The target is HolC, the DNA polymerase III chi subunit, from Ectothiorhodospiraceae: MSGQPQPLVRFYVLNRATDPVQRERFACELVAKGLEHGVRHIHIQVHDPQQARRLDTLLWTFRKESFIPHAVQAEAEDEPVVIGDRPEPRPDALLINLAADIPPEWTAFGRVFEVVVQDPEILHTTRSHFRTYQQAGVTPEKHDVR

The starting design is a 65-residue minibinder: MPKLEDMSERELRMAFNHLRKRPRKAERILRHFSVSVLERLLEEYPDEMSDELRAAIERVIEERR

This is the structural model for those sequences.
């Protein structure tokens, strides 16, 4: 018996992007869009501390006009956007997964977003994630981004 | 490193409300703001601003001289 409905799972497929940095920048755009639409808790899942620092910097710099409160997880207190590898799920929270695996807490989020660029390693990894979500009984949505 | 600039009045209010709740992080956050945004915070919120936040903003401005 499940005490919570399954998340909405969505794959954003950037058909014209090949660079992992473009993936990270698009994740920042998803953060900004989520906050604009009233999402109050966003976790960006990464394992690599250097990637976490790049995302921290990108969130400060990718839009000069927008203040996006965020922190890397080791420094987080009550920021709406947290970057790290230990997600704190909530039914109304958004998980943006940039890691090579799916965090086991994914089922307790309201939404899970995957970002795909045309890099062979990322394609392989996110294809594996797609199958995992399907095997868990979720039908992921696919959104092609030009 | 590029600084936040040209915030709308709505964005400036959101930034101010965030900063006033987090005095221990304020200076680190403020270093991402341009001098023009820092000056706008001082000008637009003088009565709501704590002495601590005012001092933090003034320190960050002074560091850039």
């Amino acid at each position: 018996m499940s005490g919570q409905p399954q998340p909405l799972v969505r794959f954003y497929v950037l058909n014209r992007a090949t660079d992992p940095v473009q993936r990270e920048r698009f994740a920042c755009e998803l953060v900004a869009k989520g906050l604009e639409h009233g999402v109050r808790h966003i976790h960006i899942q990464v394992h690599d501390p250097q990637q976490a620092r790049r995302l921290d910097t990108l969130l400060w710099t990718f839009r000069k006009e927008s203040f996006i409160p965020h922190a890397v997880q080791a420094e987080a207190e009550d920021e709406p956007v947290v970057i790290g590898d230990r997600p704190e799920p909530r039914p109304d929270a958004l998980l943006i997964n940039l890691a090579a695996d799916i965090p086991p807490e994914w089922t307790a989020f309201g939404r899970v977003f995957e970002v795909v660029v045309q890099d062979p390693e990322i394609l392989h990894t996110t294809r594996s994630h797609f199958r995992t979500y399907q095997q868990a009984g979720v039908t992921p949505e696919k959104h092609d981004v030009r | 490193m590029p600084k936040l600039e040209d915030m709308s009045e709505r964005e400036l209010r959101m930034a101010f409300n965030h900063l006033r709740k987090r005095p221990r992080k304020a200076e680190r956050i403020l270093r991402h703001f341009s001098v023009s945004v820092l000056e706008r915070l001082l000008e637009e919120y003088p009565d709501e601003m704590s002495d601590e936040l005012r001092a933090a903003i003034e320190r960050v401005i002074e560091e850039r001289r």

The site combines a largely nonpolar patch, formed by target W60 on a helix and F67 and P69 in the following loop, with an acidic stretch comprising target E75, E77, D78 and E79. In the starting design, binder L4, A15, H18, I29, H32 and F33 cover the patch, E11 hydrogen-bonds to the target F67 backbone, and R22, K25 and R28 form salt bridges with the acidic stretch. Every structure and binding outcome described here is computed, and none is measured. Each trial mutates the running best, which is initially the starting design.

Trial 1 introduces M14K in binder helix 1. According to the prediction, this variant binds better than the starting design. The methionine only grazes target F67, whereas the lysine lies against it and hydrogen-bonds to its backbone. Lysine probably suits this spot because it pairs a hydrocarbon stem with a hydrogen-bond donor at the tip. Binder R24 also gains a salt bridge to target E77. M14K is carried forward.

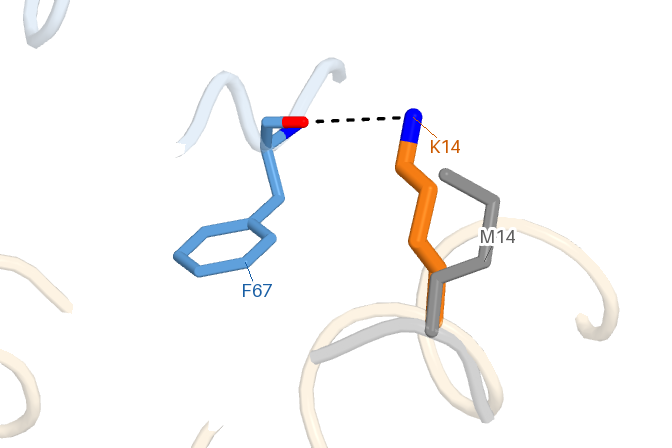
M14K beside target F67, with the old side chain in gray, the new one in orange and the target in blue. In every panel, a dashed line is a polar contact in that particular model; a bond that most other predictions lack is treated as absent in the text.

Trial 2 combines E11Y and R24Y, and predicted affinity is far lower than for the running best. Binder E11, in helix 1, bonds to the target F67 backbone, and loop residue R24 pairs with target E77. With tyrosines replacing both charged residues, the binder cannot be placed reliably, so neither mutation can be singled out.

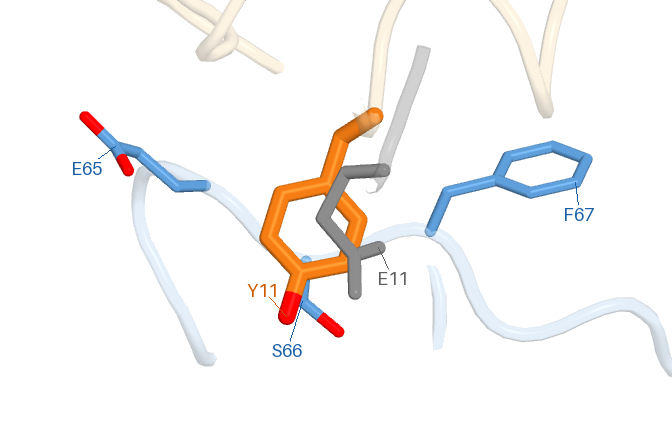
E11Y with target E65, S66 and F67.

Trial 3 tests K25N in binder helix 2, and the computed verdict is a large loss. The lysine bonds to the target E75 backbone, rests on E77 and forms a salt bridge with E79. Asparagine scarcely reaches any of them, which suggests that this position needs length, positive charge or both.

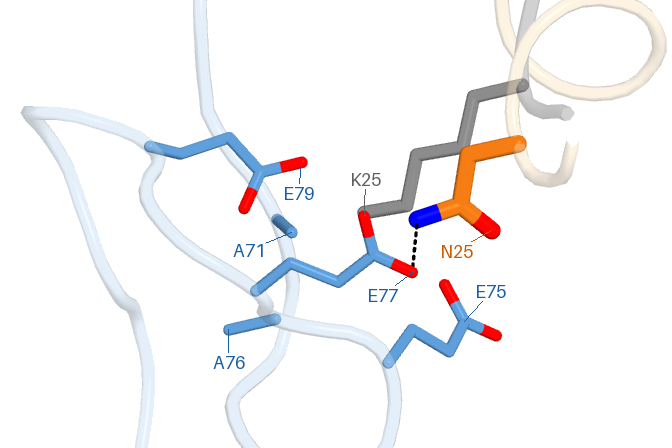
K25N with target E75, E77 and E79.

In trial 4, A15M and K25R together are predicted to make a tighter binder than the running best. Binder M15, in helix 1, sits against target F67 as the alanine does. R25 gives up the lysine's backbone hydrogen bond but contacts target E75 and forms salt bridges with both E77 and E79, as its broad guanidinium group allows. The binder also shifts: E11 meets target S66, H18 meets target W60 and E79, and L4 leaves target W60, K64 and F67. The gain cannot be assigned to one mutation, and both are carried forward.

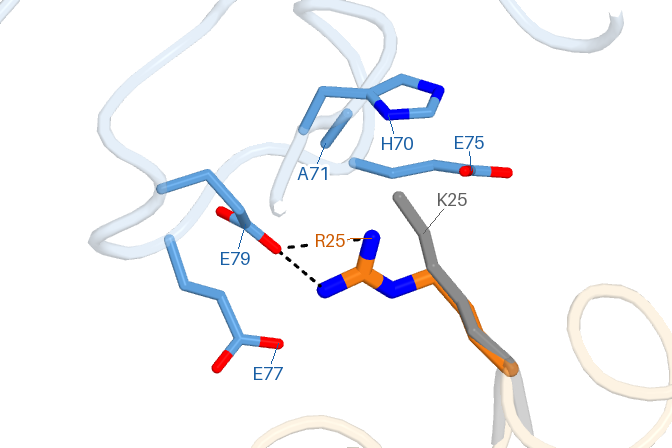
K25R with target E75, E77 and E79, the old binder superimposed on the new pose.

When the binder carries R25K and R28M, in trial 5, it is expected to bind much less strongly. At binder position 25, salt bridges to target E77 and E79 give way to one with E75. Further along helix 2, M28 has no lasting contact in place of the arginine's bridge to target E75, and binder R22 stops resting on target E79. Weaker pairing with the acidic stretch is a plausible cause, although the two mutations are not separated.

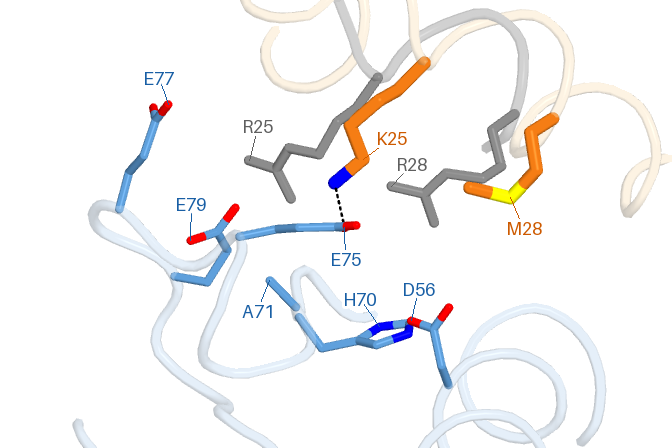
R25K and R28M with target E75, E77 and E79.

Trial 6, M15W with H32T, registers a steep drop in predicted affinity. In the running best, M15 contacts target F67, and H32, in helix 2, lies against target T57 and W60. The variant enlarges one side chain and shortens the other, but it yields no trustworthy model of the complex to show which change matters.

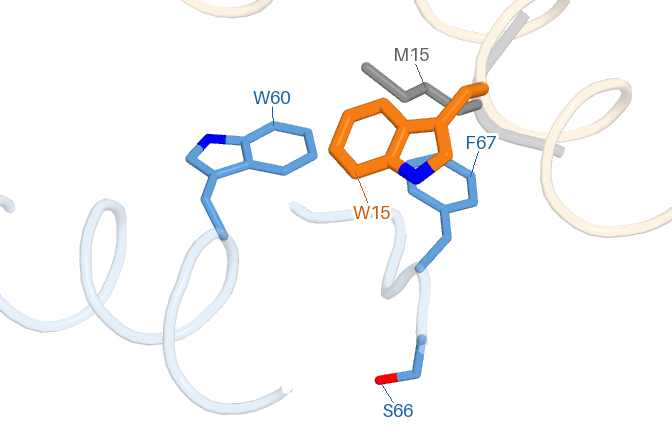
M15W with target W60, S66 and F67.

Trial 7 makes H32F alone, and the prediction has it binding far worse than the running best. Phenylalanine keeps the contacts with target T57 and W60 and adds T61. Elsewhere, binder L4 regains target K64, while R22 loses its packing against target E79. These contacts do not explain so large a loss, though histidine's polarity or smaller ring may matter.

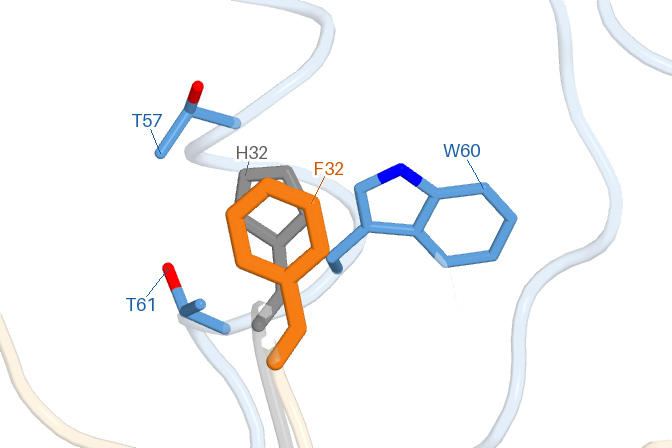
H32F with target T57, W60 and T61.

The trial 8 variant, E11D with R22L, has far lower computed affinity than the running best. Binder E11 contacts target S66 and the F67 backbone, and loop residue R22 pairs with target D78 and E79. Aspartate has less reach and leucine cannot form salt bridges, so either could be responsible. The variant's placement is too uncertain for its contacts to be read.

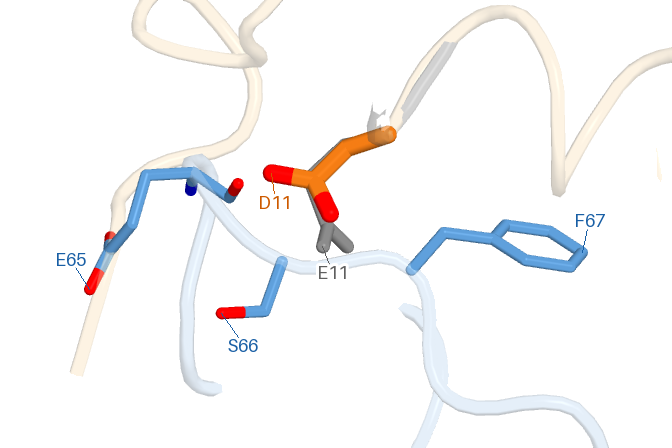
E11D with target E65, S66 and F67, the variant superimposed on the earlier design's pose.

For E11Q, in trial 9, the modelled verdict is a large loss. Glutamine keeps the hydrogen bond to the target F67 backbone but not the contact with S66. Binder K14 loses its own bond to that backbone while gaining contact with target P69, and binder E5 comes near the like-charged target E65. The charge of E11 may help to orient K14, one helical turn away.

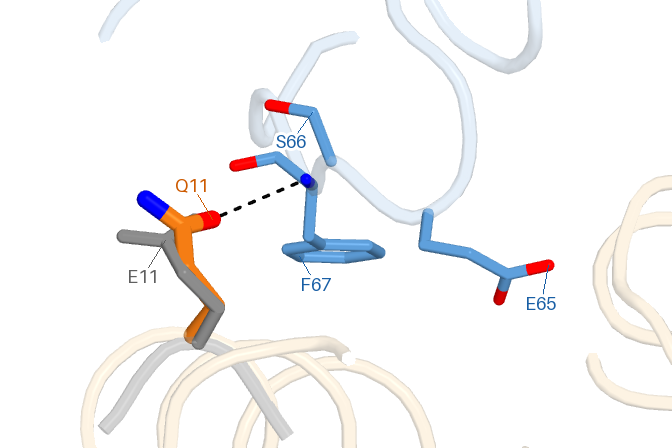
E11Q with target E65, S66 and F67.

In trial 10, K3R and H32R are predicted to make a much looser binder. Binder K3, in the N-terminal loop, has no persistent target contact, whereas H32 lies on target T57 and W60. No dependable binding pose emerges for the variant. The H32F result makes H32R the likelier cause, but this trial does not isolate it.

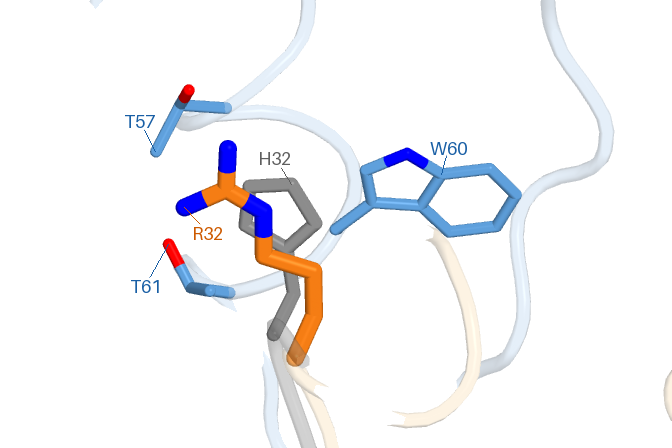
H32R with target T57, W60 and T61.

With K3I and M7L, in trial 11, the binder is expected to bind less strongly than the running best. Both loop positions gain contact: I3 brushes target K64, and L7 settles against target E65 and S66, which the methionine only skims. The contacts do not account for the loss, although these polar residues offer a hydrophobic side chain little.

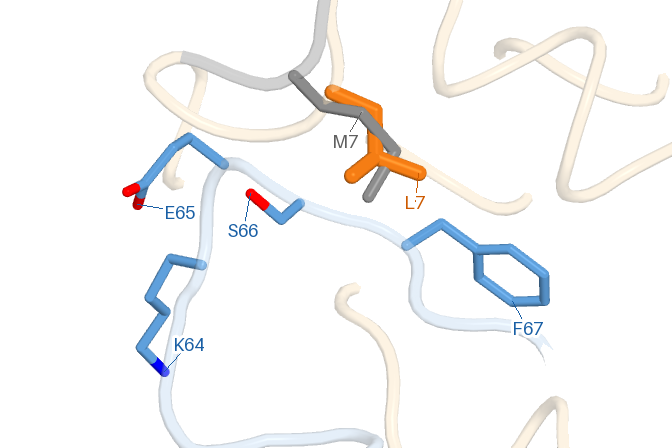
M7L with target K64, E65, S66 and F67.

Trial 12, H18Y in binder helix 1, registers a rise in predicted affinity. Tyrosine retains the histidine's contacts with target W60, F67, P69 and E79, and adds hydrogen bonds to target E79 and the H70 backbone. Its ring appears to cover the nonpolar patch while its hydroxyl reaches polar partners at the edge. The gain comes even though binder R22 loses its packing on target E79 and R25 its bridge to target E77. H18Y is carried forward.

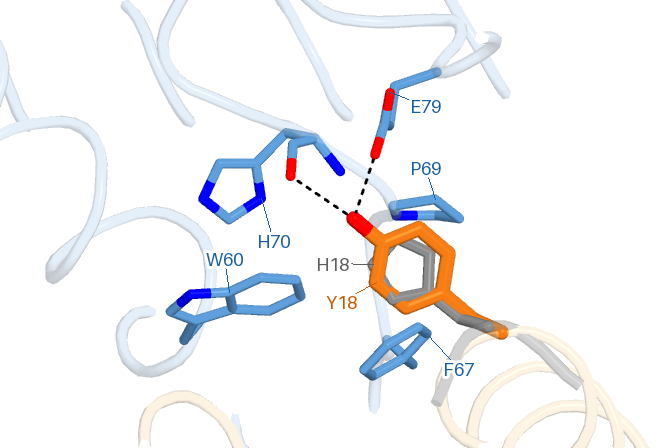
H18Y with target W60, F67, P69, H70 and E79.

Trial 13 introduces M15F, which according to the prediction binds worse than the running best. Phenylalanine still contacts target F67, and binder R25 gains a bond to the target H70 backbone, but binder E11 and K14 both lose their bonds to the F67 backbone. The rigid ring may disturb how helix 1 sits on the target loop.

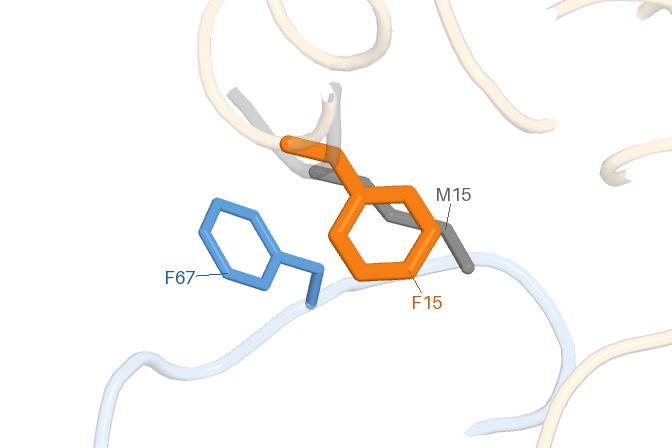
M15F beside target F67.

The trial 14 variant, M15I, has far lower predicted affinity than the running best. Isoleucine also contacts target F67, yet binder E11 loses target S66, K14 loses its backbone hydrogen bond, and F33 comes away from target F67. Hydrophobicity alone seems insufficient here, and a β-branched side chain probably fits less well than flexible methionine.

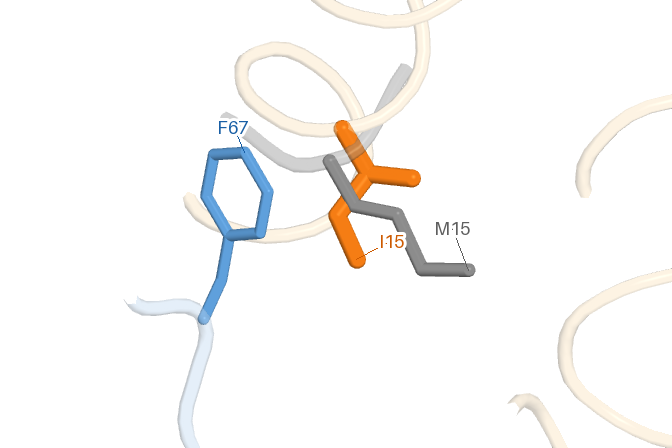
M15I beside target F67.

Trial 15 tests L4Q, and the computed verdict is neutral. This binder loop position has no stable target contact in the running best, and glutamine makes none either, which fits the outcome. The mutation is not kept.

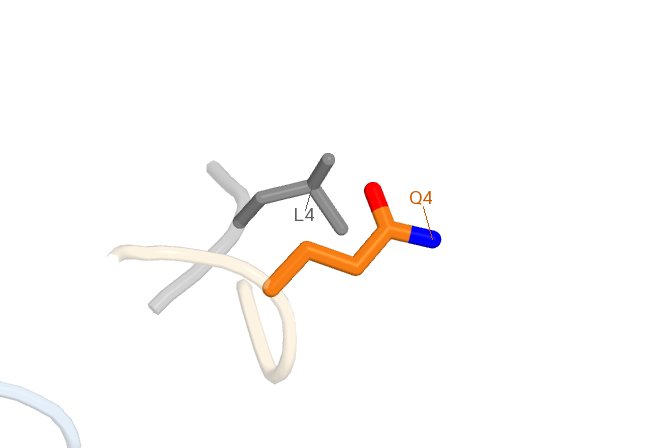
L4Q, with no target residue close enough to be drawn.

In trial 16, E5I and F33Q, both in binder loops, are predicted to make a looser binder. I5 rests on target E65 and removes a close approach of like charges, which would ordinarily help. However, Q33 hardly meets target W60 and F67, both of which the phenylalanine contacts. Lost aromatic packing is the more plausible cause, though neither mutation is tested alone.

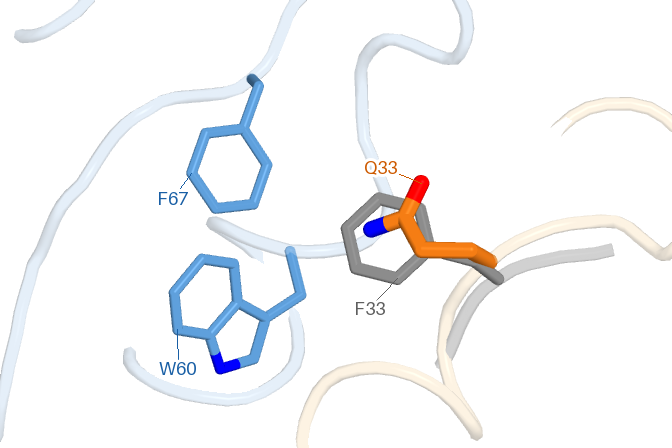
F33Q with target W60 and F67.

With N17D, in trial 17, the binder is expected to bind about as strongly as the running best. Neither side chain at this helix 1 position engages the target consistently. Binder M7 gains contact with target F67, and R25 a bond to the target H70 backbone, without evident benefit. The mutation is not kept.

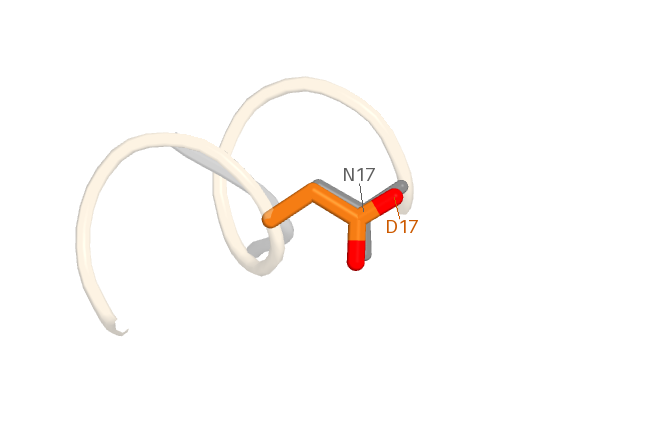
N17D, with no target residue close enough to be drawn.

The best design overall comes from trial 12 and carries M14K, A15M, H18Y and K25R. It is predicted to bind far better than the starting design, and its interface is modelled with confidence.

Its sequence is: MPKLEDMSERELRKMFNYLRKRPRRAERILRHFSVSVLERLLEEYPDEMSDELRAAIERVIEERR

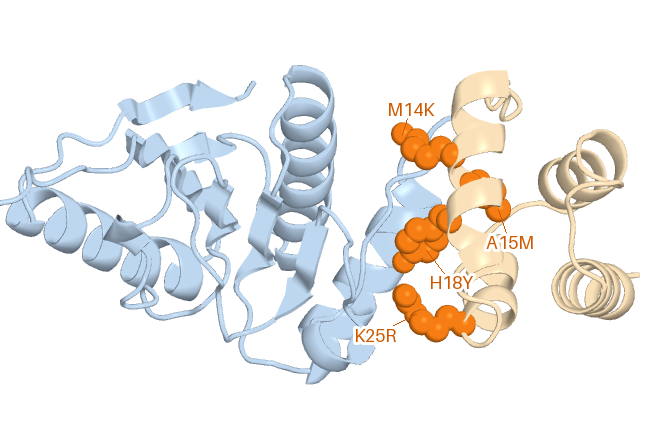
The final complex, with the target in pale blue, the binder in pale orange and side chains that differ from the start as orange spheres.

The predictions favor a binder that covers target W60, F67 and P69 while hydrogen-bonding to the backbone of the target loop. On binder helix 1, this means glutamate at 11, lysine at 14, a flexible methionine at 15 and tyrosine at 18, which supplies both packing and polar contacts. Binder I29, H32 and F33 complete the cover around target W60. Facing target E75, D78 and E79, the predictions favor long, positively charged side chains, with arginine at binder positions 22, 25 and 28 in the best design. Binder positions 4 and 17 tolerate the polar substitutions tried.

The predictions disfavor glutamine at binder position 11, phenylalanine or isoleucine at 15, a short neutral residue at 25 and phenylalanine at 32. Paired mutations suggest, less directly, avoiding other replacements of E11 and H32, loss of charge at 22 or 28, and loss of the ring at 33. An added contact is not enough by itself, and a mutation that keeps its own contact can still lower predicted affinity when its neighbors lose their hydrogen bonds to the target backbone.